# A nanobody against a bacterial DUF4240 domain-containing protein

The starting design was a 123-residue nanobody (VHH), modelled against a largely helical surface of a bacterial DUF4240 domain-containing protein. All structures and outcomes here are computed predictions, plausible but untested by experiment.

Target sequence: MSPQIESIKNLFSELFAKLMAFCLEEDFLQDLGESLEVFYNLQEGEEYEFEPTEEFLFLSWFMLDDCDAEGNSLIDEFVRIYTDELSLQEMQVCQALKETNLTLLQIKGAVPGVSMHLKDVFLGEEFDVTESVGSEGVAENSLLFTRVLRLGEVRFLVGAGIFLDPSVMEPLTQFVTDQFKQDCEDGHHMSFKEFLKNNGELINWWIRAYEKGELFEDGPEDGDPTPKQPEGDNPGGGDNKPLVTC

Starting binder: QVQLVESGGGLVQAGGSLRLSCTASGRTSGILLMAWFRQAPGKERDRVSAILVILSSTWYHDSVKGRFTISRDNAKNTVYLQMNSLKPEDTAVYYCAAMLIRIREKKEEEYYWGQGTQVTVSS

Backbone model:
């Protein structure tokens, strides 16, 4: 690992820890509790036991994606309050974090202890991430639900995320794609990336329902959602083409 | 309902250390956050530290950052406050508190409280 990459990763880690502490300020606790109910689609009286790996998914969504009516997220409030204490580099990391979205990544390969080669299933881009712990023992073609931060030429995972079996790729992507098409038909003309930014909790809703056995009447093979899509044609066009557009 | 029992308070010299414990019992699966508050005589109760039980993220009041550490033992439903480099200004009754997840309830803050444990830091 180069000294420059290690320095940037340390800066990110220290800044993200400050952000996580910020969201625990008393002013935000009621909102945090309500947002938890939304992100996990909790019903009245429902209790949920969380795995430790889930904390970054929810907190990153709450800080970066969940926003008020004016489009301001909690990270915007953090930058506004701490602007005199943040370095230029820290402000650049905050802006880069704000531009991220929750997504589904296919693991195309790994260099154990060093990196993973990933493909964003929704947006089509392929890239490497610097990842020492998460690159150990991963199965090729497994899926990873998480967030990727890009800082210049380097990419990092924001938290550990959730690993998923390859078999859920088609039905999960179909669900999200169908929701995006419905949103377009309702008159919302946004890119797929903007849709994912604004609706990342839908991915979590699908995963949670799948884990509870609620998506398929007799198991995955019976309830596969389905529709064959227009062939998007050929992938010969380029690796960063989104799965679908309005 | 949730019951909270604190322990670990006492008398200590300035510069010393104490470790407070708080064990939750009852309906603990619905706890969103556990926190330590303190109240000195004649003062309002102030939040000193907090930990998000379901996610492990922590918060500290500026007056204790770097000196106090909150931690949690999930298997025992217990949170700890390790207090180092104690100052006479840290003298107070320390209260454990828990906030529950409230689906479809009002947005008002609601904590369950322990009985408190006295911490006295002598010069």
């Amino acid at each position: 690992m180069s000294p420059q990459i290690e320095s940037i990763k340390n800066l990110f880690s220290e800044l993200f820890a400050k952000l996580m502490a910020f969201c625990l300020e008393e002013d935000f606790l009621q909102d945090l509790g309500e947002s938890l109910e939304v992100f996990y689609n909790l019903q009245e009286g429902e209790e949920y036991e969380f795995e430790p790996t889930e904390e970054f998914l929810f907190l990153s969504w709450f800080m970066l994606d969940d926003c008020d009516a004016e489009g301001n997220s909690l990270i915007d409030e953090f930058v506004r309050i701490y602007t005199d204490e943040l370095s230029l580099q820290e402000m650049q990391v905050c802006q880069a974090l704000k531009e991220t979205n929750l997504t589904l990544l296919q693991i195309k390969g790994a260099v154990p202890g060093v990196s993973m080669h990933l493909k964003d299933v929704f947006l089509g881009e392929e890239f490497d991430v610097t990842e020492s712990v998460g690159s150990e023992g991963v199965a090729e073609n497994s899926l990873l639900f998480t967030r990727v931060l890009r800082l210049g030429e380097v990419r990092f995972l924001v938290g550990a995320g959730i690993f998923l079996d390859p078999s859920v790729m088609e039905p999960l992507t179909q669900f999200v794609t169908d929701q995006f098409k419905q949103d377009c038909e309702d008159g919302h003309h946004m890119s797929f990336k903007e849709f994912l930014k604004n609706n990342g909790e839908l991915i979590n809703w699908w995963i949670r329902a799948y884990e509870k056995g609620e998506l398929f009447e007799d198991g995955p093979e019976d309830g596969d959602p389905t529709p064959k899509q227009p062939e998007g044609d050929n992938p010969g066009g380029g690796d960063n083409k989104p799965l679908v557009t309005c | 309902q949730v019951q909270l029992v604190e322990s670990g308070g006492g008398l200590v010299q300035a510069g010393g250390s104490l470790r407070l414990s708080c064990t939750a019992s009852g309906r603990t699966s619905g706890i969103l956050l556990m926190a330590w508050f303190r109240q000195a005589p004649g003062k309002e109760r102030d939040r000193v530290s907090a930990i998000l039980v379901i996610l492990s993220s922590t918060w500290y009041h500026d007056s204790v950052k770097g000196r106090f550490t909150i931690s949690r033992d999930n298997a025992k439903n217990t949170v700890y406050l390790q207090m180092n480099s104690l100052k006479p200004e840290d003298t107070a009754v320390y209260y454990c508190a828990a906030m529950l997840i409230r689906i479809r309830e009002k947005k008002e803050e609601e904590y369950y409280w322990g009985q408190g444990t006295q911490v006295t830091v002598s010069s």

Residues are numbered sequentially along each chain, without an antibody numbering scheme.

All three binding loops met the target. In CDR1, Arg27 and Ser29 made polar contacts with target Glu47, while binder Leu32 and Leu33 lay against target leucines. CDR2 covered a hydrophobic stretch that included target Met20, Leu24, Phe50 and Leu59. CDR3 followed the target helix bearing Glu26, Leu29, Gln30, Leu36 and Glu37, and reached the loop beyond it. From the binder's framework, Arg47 formed a salt bridge with target Glu26.

## The CDR3 loop and position 55 of CDR2

The binder was first modified through I103V, and its predicted affinity held steady. In CDR3, Ile103 had made a backbone hydrogen bond to target Glu37 and rested against Glu37, Leu42, Gln43 and Glu44. Valine, one carbon smaller, kept no lasting contact, which suggested that these interactions contributed little. The starting design remained the incumbent, the best design so far and the parent of the next mutant.

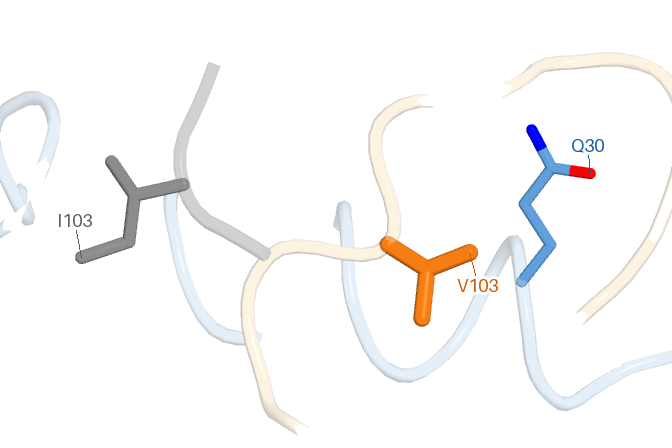
I103V near target Gln30, with the old binder laid onto the new pose, the old side chain gray, the new one orange and the target blue. Throughout, dashed lines are the polar contacts of just the one model drawn; some don't hold up in repeat predictions, and the text doesn't count them.

Predicted affinity after L55N was essentially unchanged. Leu55 in CDR2 had lain against target Glu55 and Leu59, and asparagine kept both neighbours. A polar side chain of similar size apparently served as well as leucine, but the mutation was not kept.

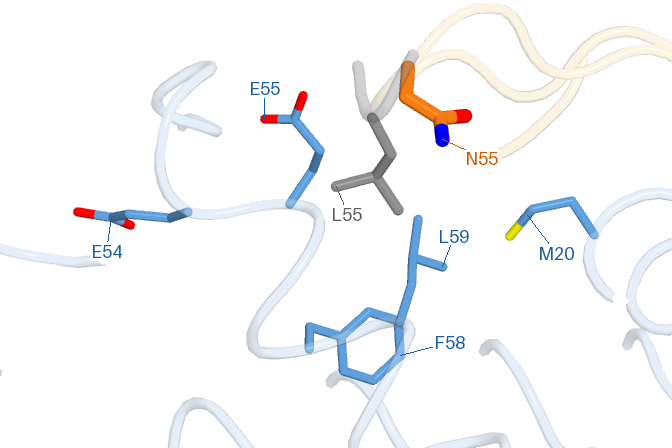
L55N among target Met20, Glu54, Glu55, Phe58 and Leu59.

Benchmarked against the incumbent, the K106H mutant ranked about equally for predicted binding. Lys106 in CDR3 had made a backbone hydrogen bond to target Gln30. Histidine found no stable partner, while binder Phe37 gained a contact with target Glu26. Either both changes were minor or they offset each other, and the incumbent stayed.

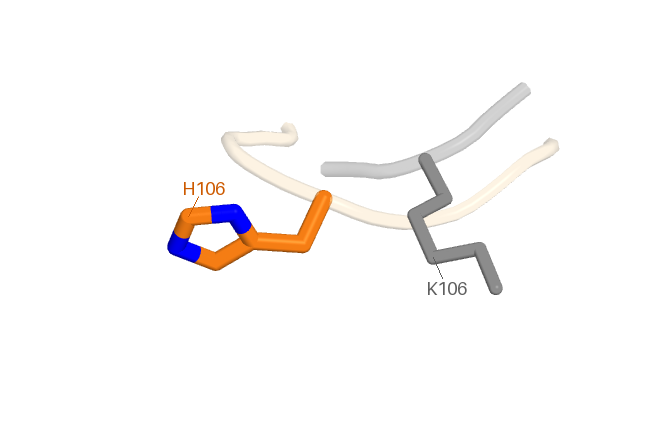
K106H, with no target residue close enough to be drawn.

With Y111P, the binder's predicted affinity fell sharply. Tyr111, late in CDR3, had hydrogen-bonded to target Glu26, and the mutant could not be placed reliably on the target. Proline removes the aromatic ring and its hydroxyl and also constrains the backbone, so any of these changes could have been responsible.

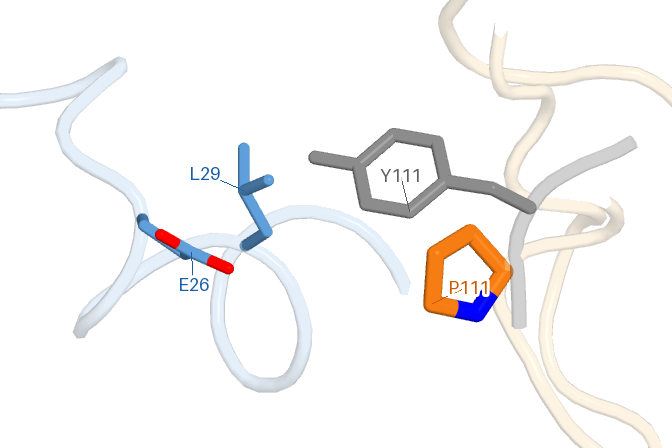
Y111P beside target Glu26 and Leu29.

Computed affinity after L32Q/L55I/E108D was greatly reduced. Binder Leu32 had touched the target's own Leu32, binder Leu55 had met target Glu55 and Leu59, and Glu108 in CDR3 had lacked a regular partner. No trustworthy arrangement of the mutant complex emerged. Glutamine may have spoiled a hydrophobic contact, or isoleucine may have fitted CDR2 poorly, but the loss could not be assigned to any one mutation.

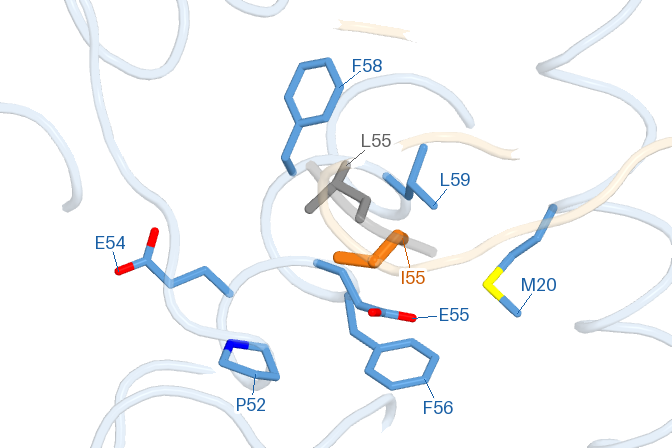
L55I laid onto the earlier design's pose, near target residues including Met20, Glu55, Phe58 and Leu59.

Compared with the incumbent, the Y111F mutant ranked lower for predicted binding. Phenylalanine kept the ring but lacked the hydroxyl that can bond to target Glu26, and the binder's placement became uncertain. The drop was smaller than with proline, suggesting that the hydroxyl mattered and that the ring or a freer backbone also helped.

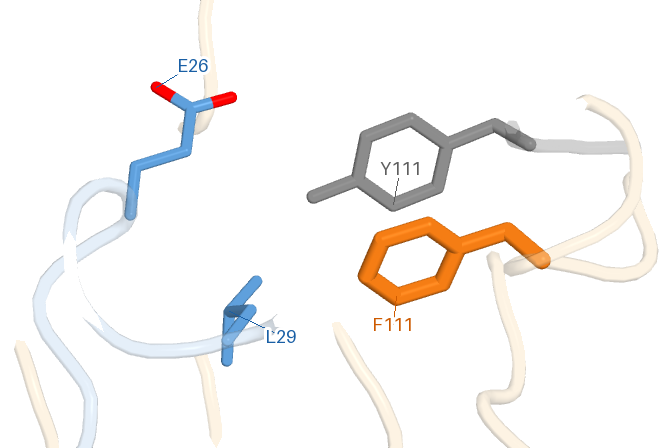
Y111F beside target Glu26 and Leu29.

When the binder was modified through I103Y, its predicted affinity fell. Isoleucine had fitted against target Glu37 and the loop from Leu42 to Glu44, whereas the tyrosine mutant had no well-defined binding position. Since valine had been tolerated, a bulky ring may have been hard to accommodate there. The starting design was still the incumbent.

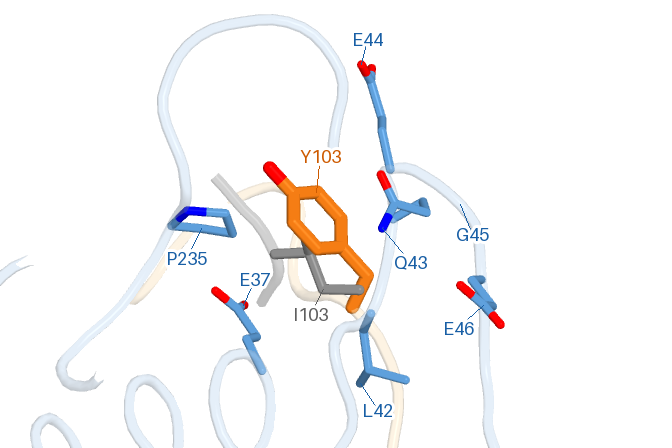
I103Y with target Glu37, the stretch from Leu42 to Glu46, and Pro235.

## Around target Leu29, Met20 and Leu24

Predicted affinity after M99H was improved, and this mutant became the incumbent. Met99, at the base of CDR3, had rested on target Leu29, and histidine did the same, while binder Ile103 lost its contact with target Gln43. The contacts did not explain the gain. One possibility is that a compact ring sat better there than a flexible methionine chain.

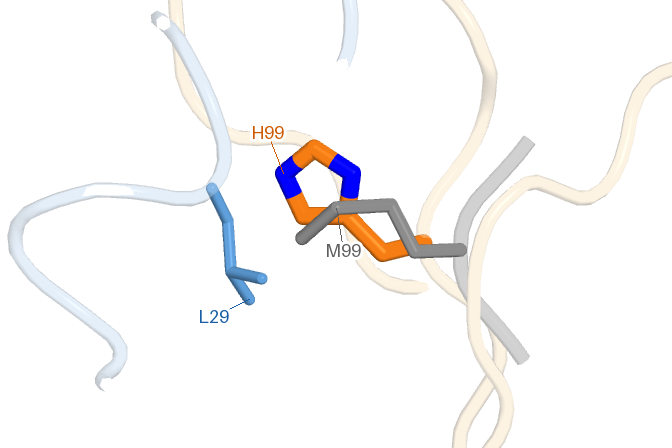
M99H beside target Leu29.

Set against this new incumbent, the S57T mutant ranked about equally for predicted binding. In the M99H design, Ser57 of CDR2 hydrogen-bonded to target Glu55. Threonine, with its extra methyl group, instead touched target Met20 and Leu24. A polar contact seemed to have been traded evenly for hydrophobic ones, and the mutant was set aside.

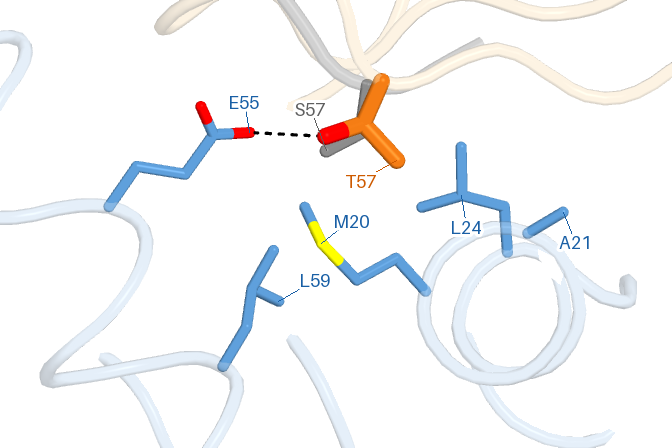
S57T among target Met20, Ala21, Leu24, Glu55 and Leu59.

The binder next received S57M/I103V/R104K, and its predicted affinity held steady. Met57 gave up serine's bond to target Glu55 and reached Met20, Leu24 and Leu59. In CDR3, position 103 lost hold of target Glu37 and Glu44, and position 104 of Glu44. Elsewhere, binder Ile54 met target Tyr48, binder Arg102 gained a salt bridge to target Glu37, and binder Tyr111 lost its bond to target Glu26. Gains and losses plausibly cancelled, and the incumbent stayed.

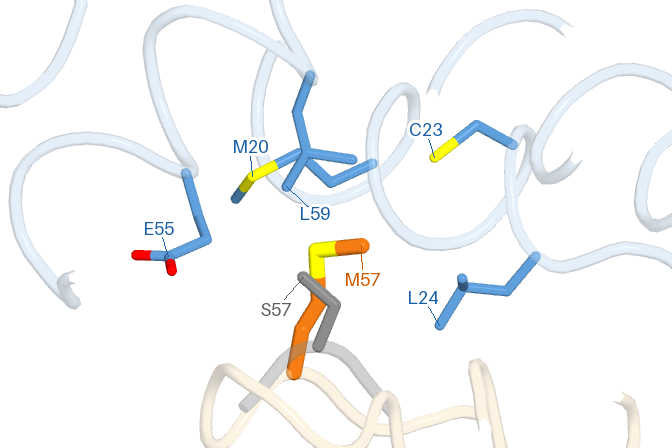
S57M among target Met20, Cys23, Leu24, Glu55 and Leu59.

## Polar and charged side chains of CDR3

Modelled affinity after Y111F, now made alongside His99, was reduced. Phe111 lay against target Leu29 in place of tyrosine's bond to Glu26. Binder Trp59 also lost its hydrogen bond to target Glu25, and binder Ile103 its packing against target Glu37. Tyrosine had thus been preferred in both backgrounds. Yet the preceding triple mutant had lost the Glu26 bond at no net cost, so that bond was probably only part of the reason.

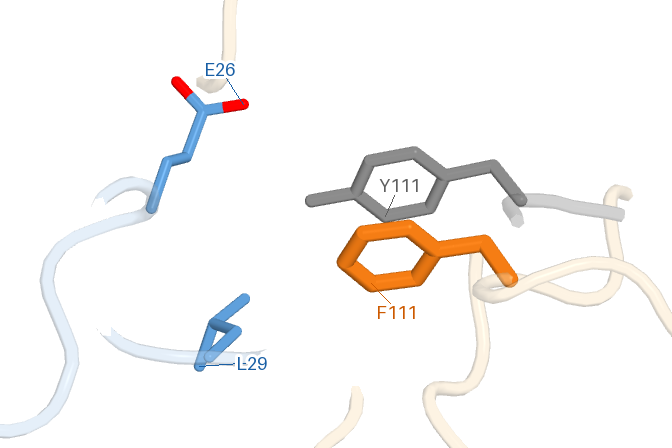
Y111F with target Glu26 and Leu29.

Relative to the incumbent, the E108T mutant ranked lower for predicted binding. Neither glutamate nor threonine at this CDR3 position made a persistent target contact, so the interface offered no explanation. An effect on the loop's own shape was possible.

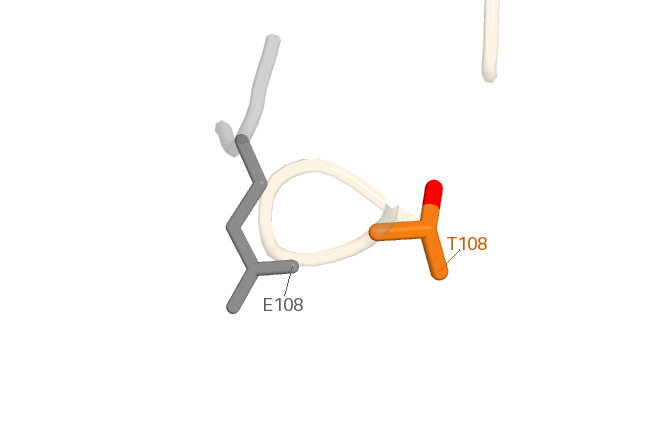
E108T, with the old binder laid onto the new pose and no target residue near enough to be drawn.

With R102E, the binder's expected affinity stayed about level. Arg102 had only grazed target Gln30, Gly33 and Glu37. Glutamate had no regular partner, and binder Ile103 stopped packing against target Glu37. Reversing a charge near an acidic surface can be costly, but this side chain was presumably too loosely engaged to matter. The M99H design remained the incumbent.

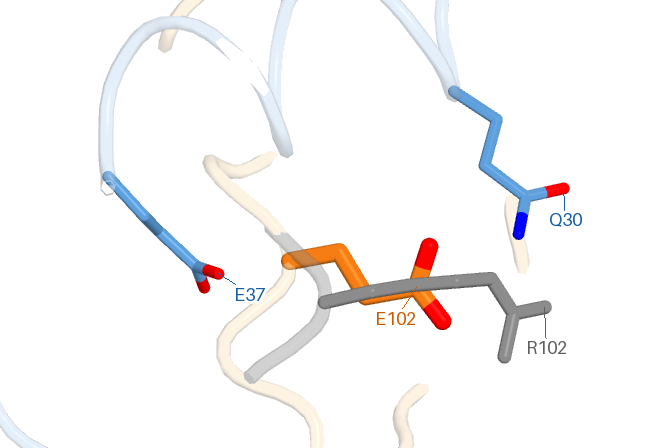
R102E near target Gln30 and Glu37.

## CDR2 near target Glu55 and CDR3 near target Glu37

Predicted affinity after L55T was reduced. Threonine kept leucine's contact with target Glu55 but no longer reached Leu59, and binder Ile103 lost its backbone bond to target Glu37 and its contact with Glu44. Polarity alone was an unlikely cause, because asparagine had been tolerated. Threonine's short reach and branching next to the backbone offered a more consistent explanation.

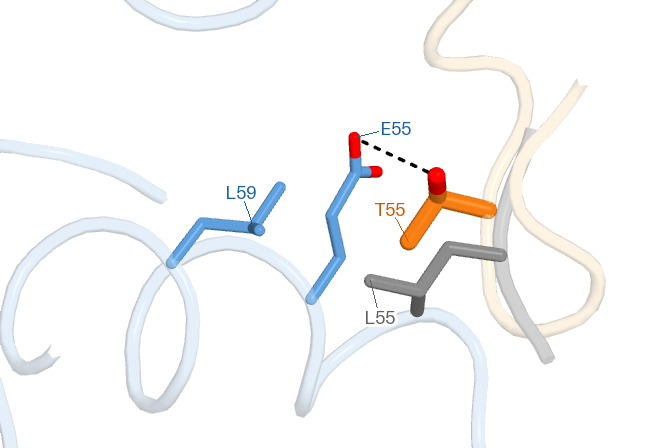
L55T beside target Glu55 and Leu59.

Benchmarked against the incumbent, the S57T/I103V/K107T mutant ranked higher for predicted binding and replaced it. Thr57 again exchanged the bond to target Glu55 for contacts with Met20 and Leu24. Val103 kept the backbone bond to target Glu37 and leaned on Leu42 instead of Glu37 and Glu44. Position 107 in CDR3 had no stable target contact before or after. S57T and I103V had each been neutral alone, the latter in the starting design, and K107T was never tested alone, so the credit belonged to the set.

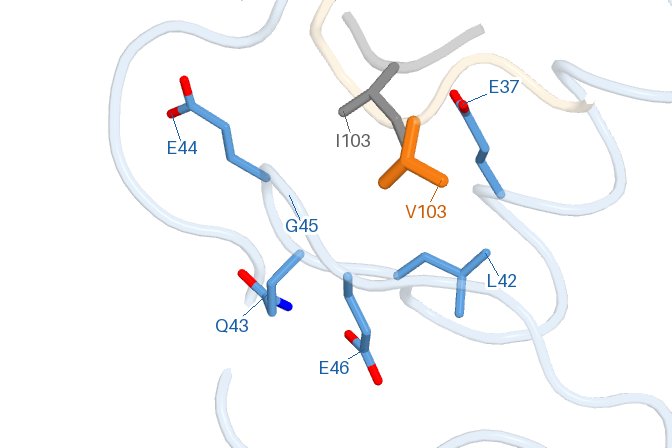
I103V with target Glu37 and the stretch from Leu42 to Glu46.

This incumbent was modified through L55W, and its predicted affinity rose greatly, so the mutation was kept. Leucine had touched only target Glu55 and Leu59. Tryptophan left Leu59 and lay against target Leu36, Tyr40, Phe50, Glu54, Glu55 and Phe58, with a hydrogen bond to the backbone of Glu51. Binder Ser56 and Thr57 also gained backbone hydrogen bonds to target Glu55. An indole ring offers both a broad hydrophobic face and an NH donor, and it probably filled an aromatic pocket that the smaller side chains could not span.

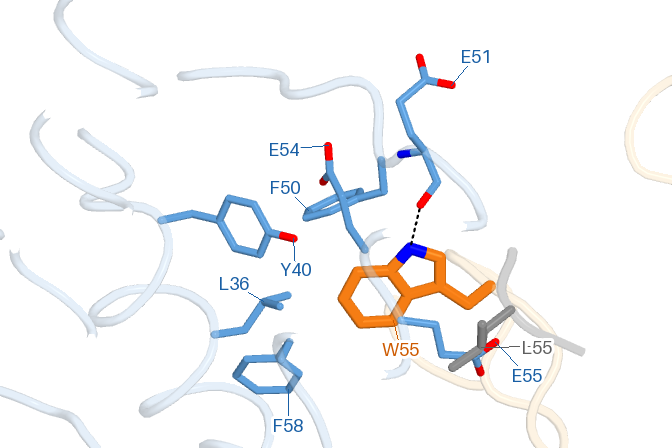
L55W among target Leu36, Tyr40, Phe50, Glu51, Glu54, Glu55 and Phe58.

## The interface as a whole

The best design carried L55W/S57T/M99H/I103V/K107T. It ranked far above the start for predicted binding, and its interface was modelled with confidence.

Final binder: QVQLVESGGGLVQAGGSLRLSCTASGRTSGILLMAWFRQAPGKERDRVSAILVIWSTTWYHDSVKGRFTISRDNAKNTVYLQMNSLKPEDTAVYYCAAHLIRVREKTEEEYYWGQGTQVTVSS

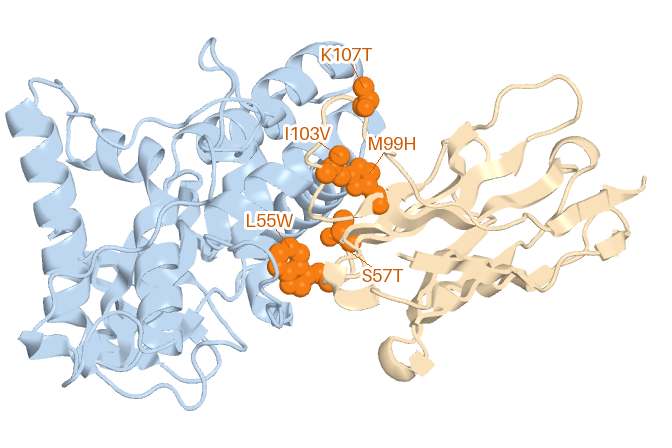
The whole final complex, with the target pale blue, the binder pale orange and the side chains that differ from the start as orange spheres.

The predictions favored a binder that covered this target's hydrophobic surface and hydrogen-bonded to the surrounding glutamates. CDR2 carried much of that interface. The clearest preference was for tryptophan at binder position 55, against target Tyr40, Phe50 and Phe58. Beside it, the small hydroxyl-bearing Ser56 and Thr57 bonded to target Glu55. Binder Leu52, Ile54 and Trp59 supplied further hydrophobic contact, although they were never varied.

In CDR3, the predictions favored histidine over methionine at 99 and tyrosine at 111, both of which ended against target Leu29, the tyrosine without its earlier bond to Glu26. They also favored a modest aliphatic residue at 103 and glutamate over threonine at 108, though neither had a steady contact in the final complex. They disfavored threonine at 55, tyrosine at 103, phenylalanine and especially proline at 111, and the combination L32Q/L55I/E108D.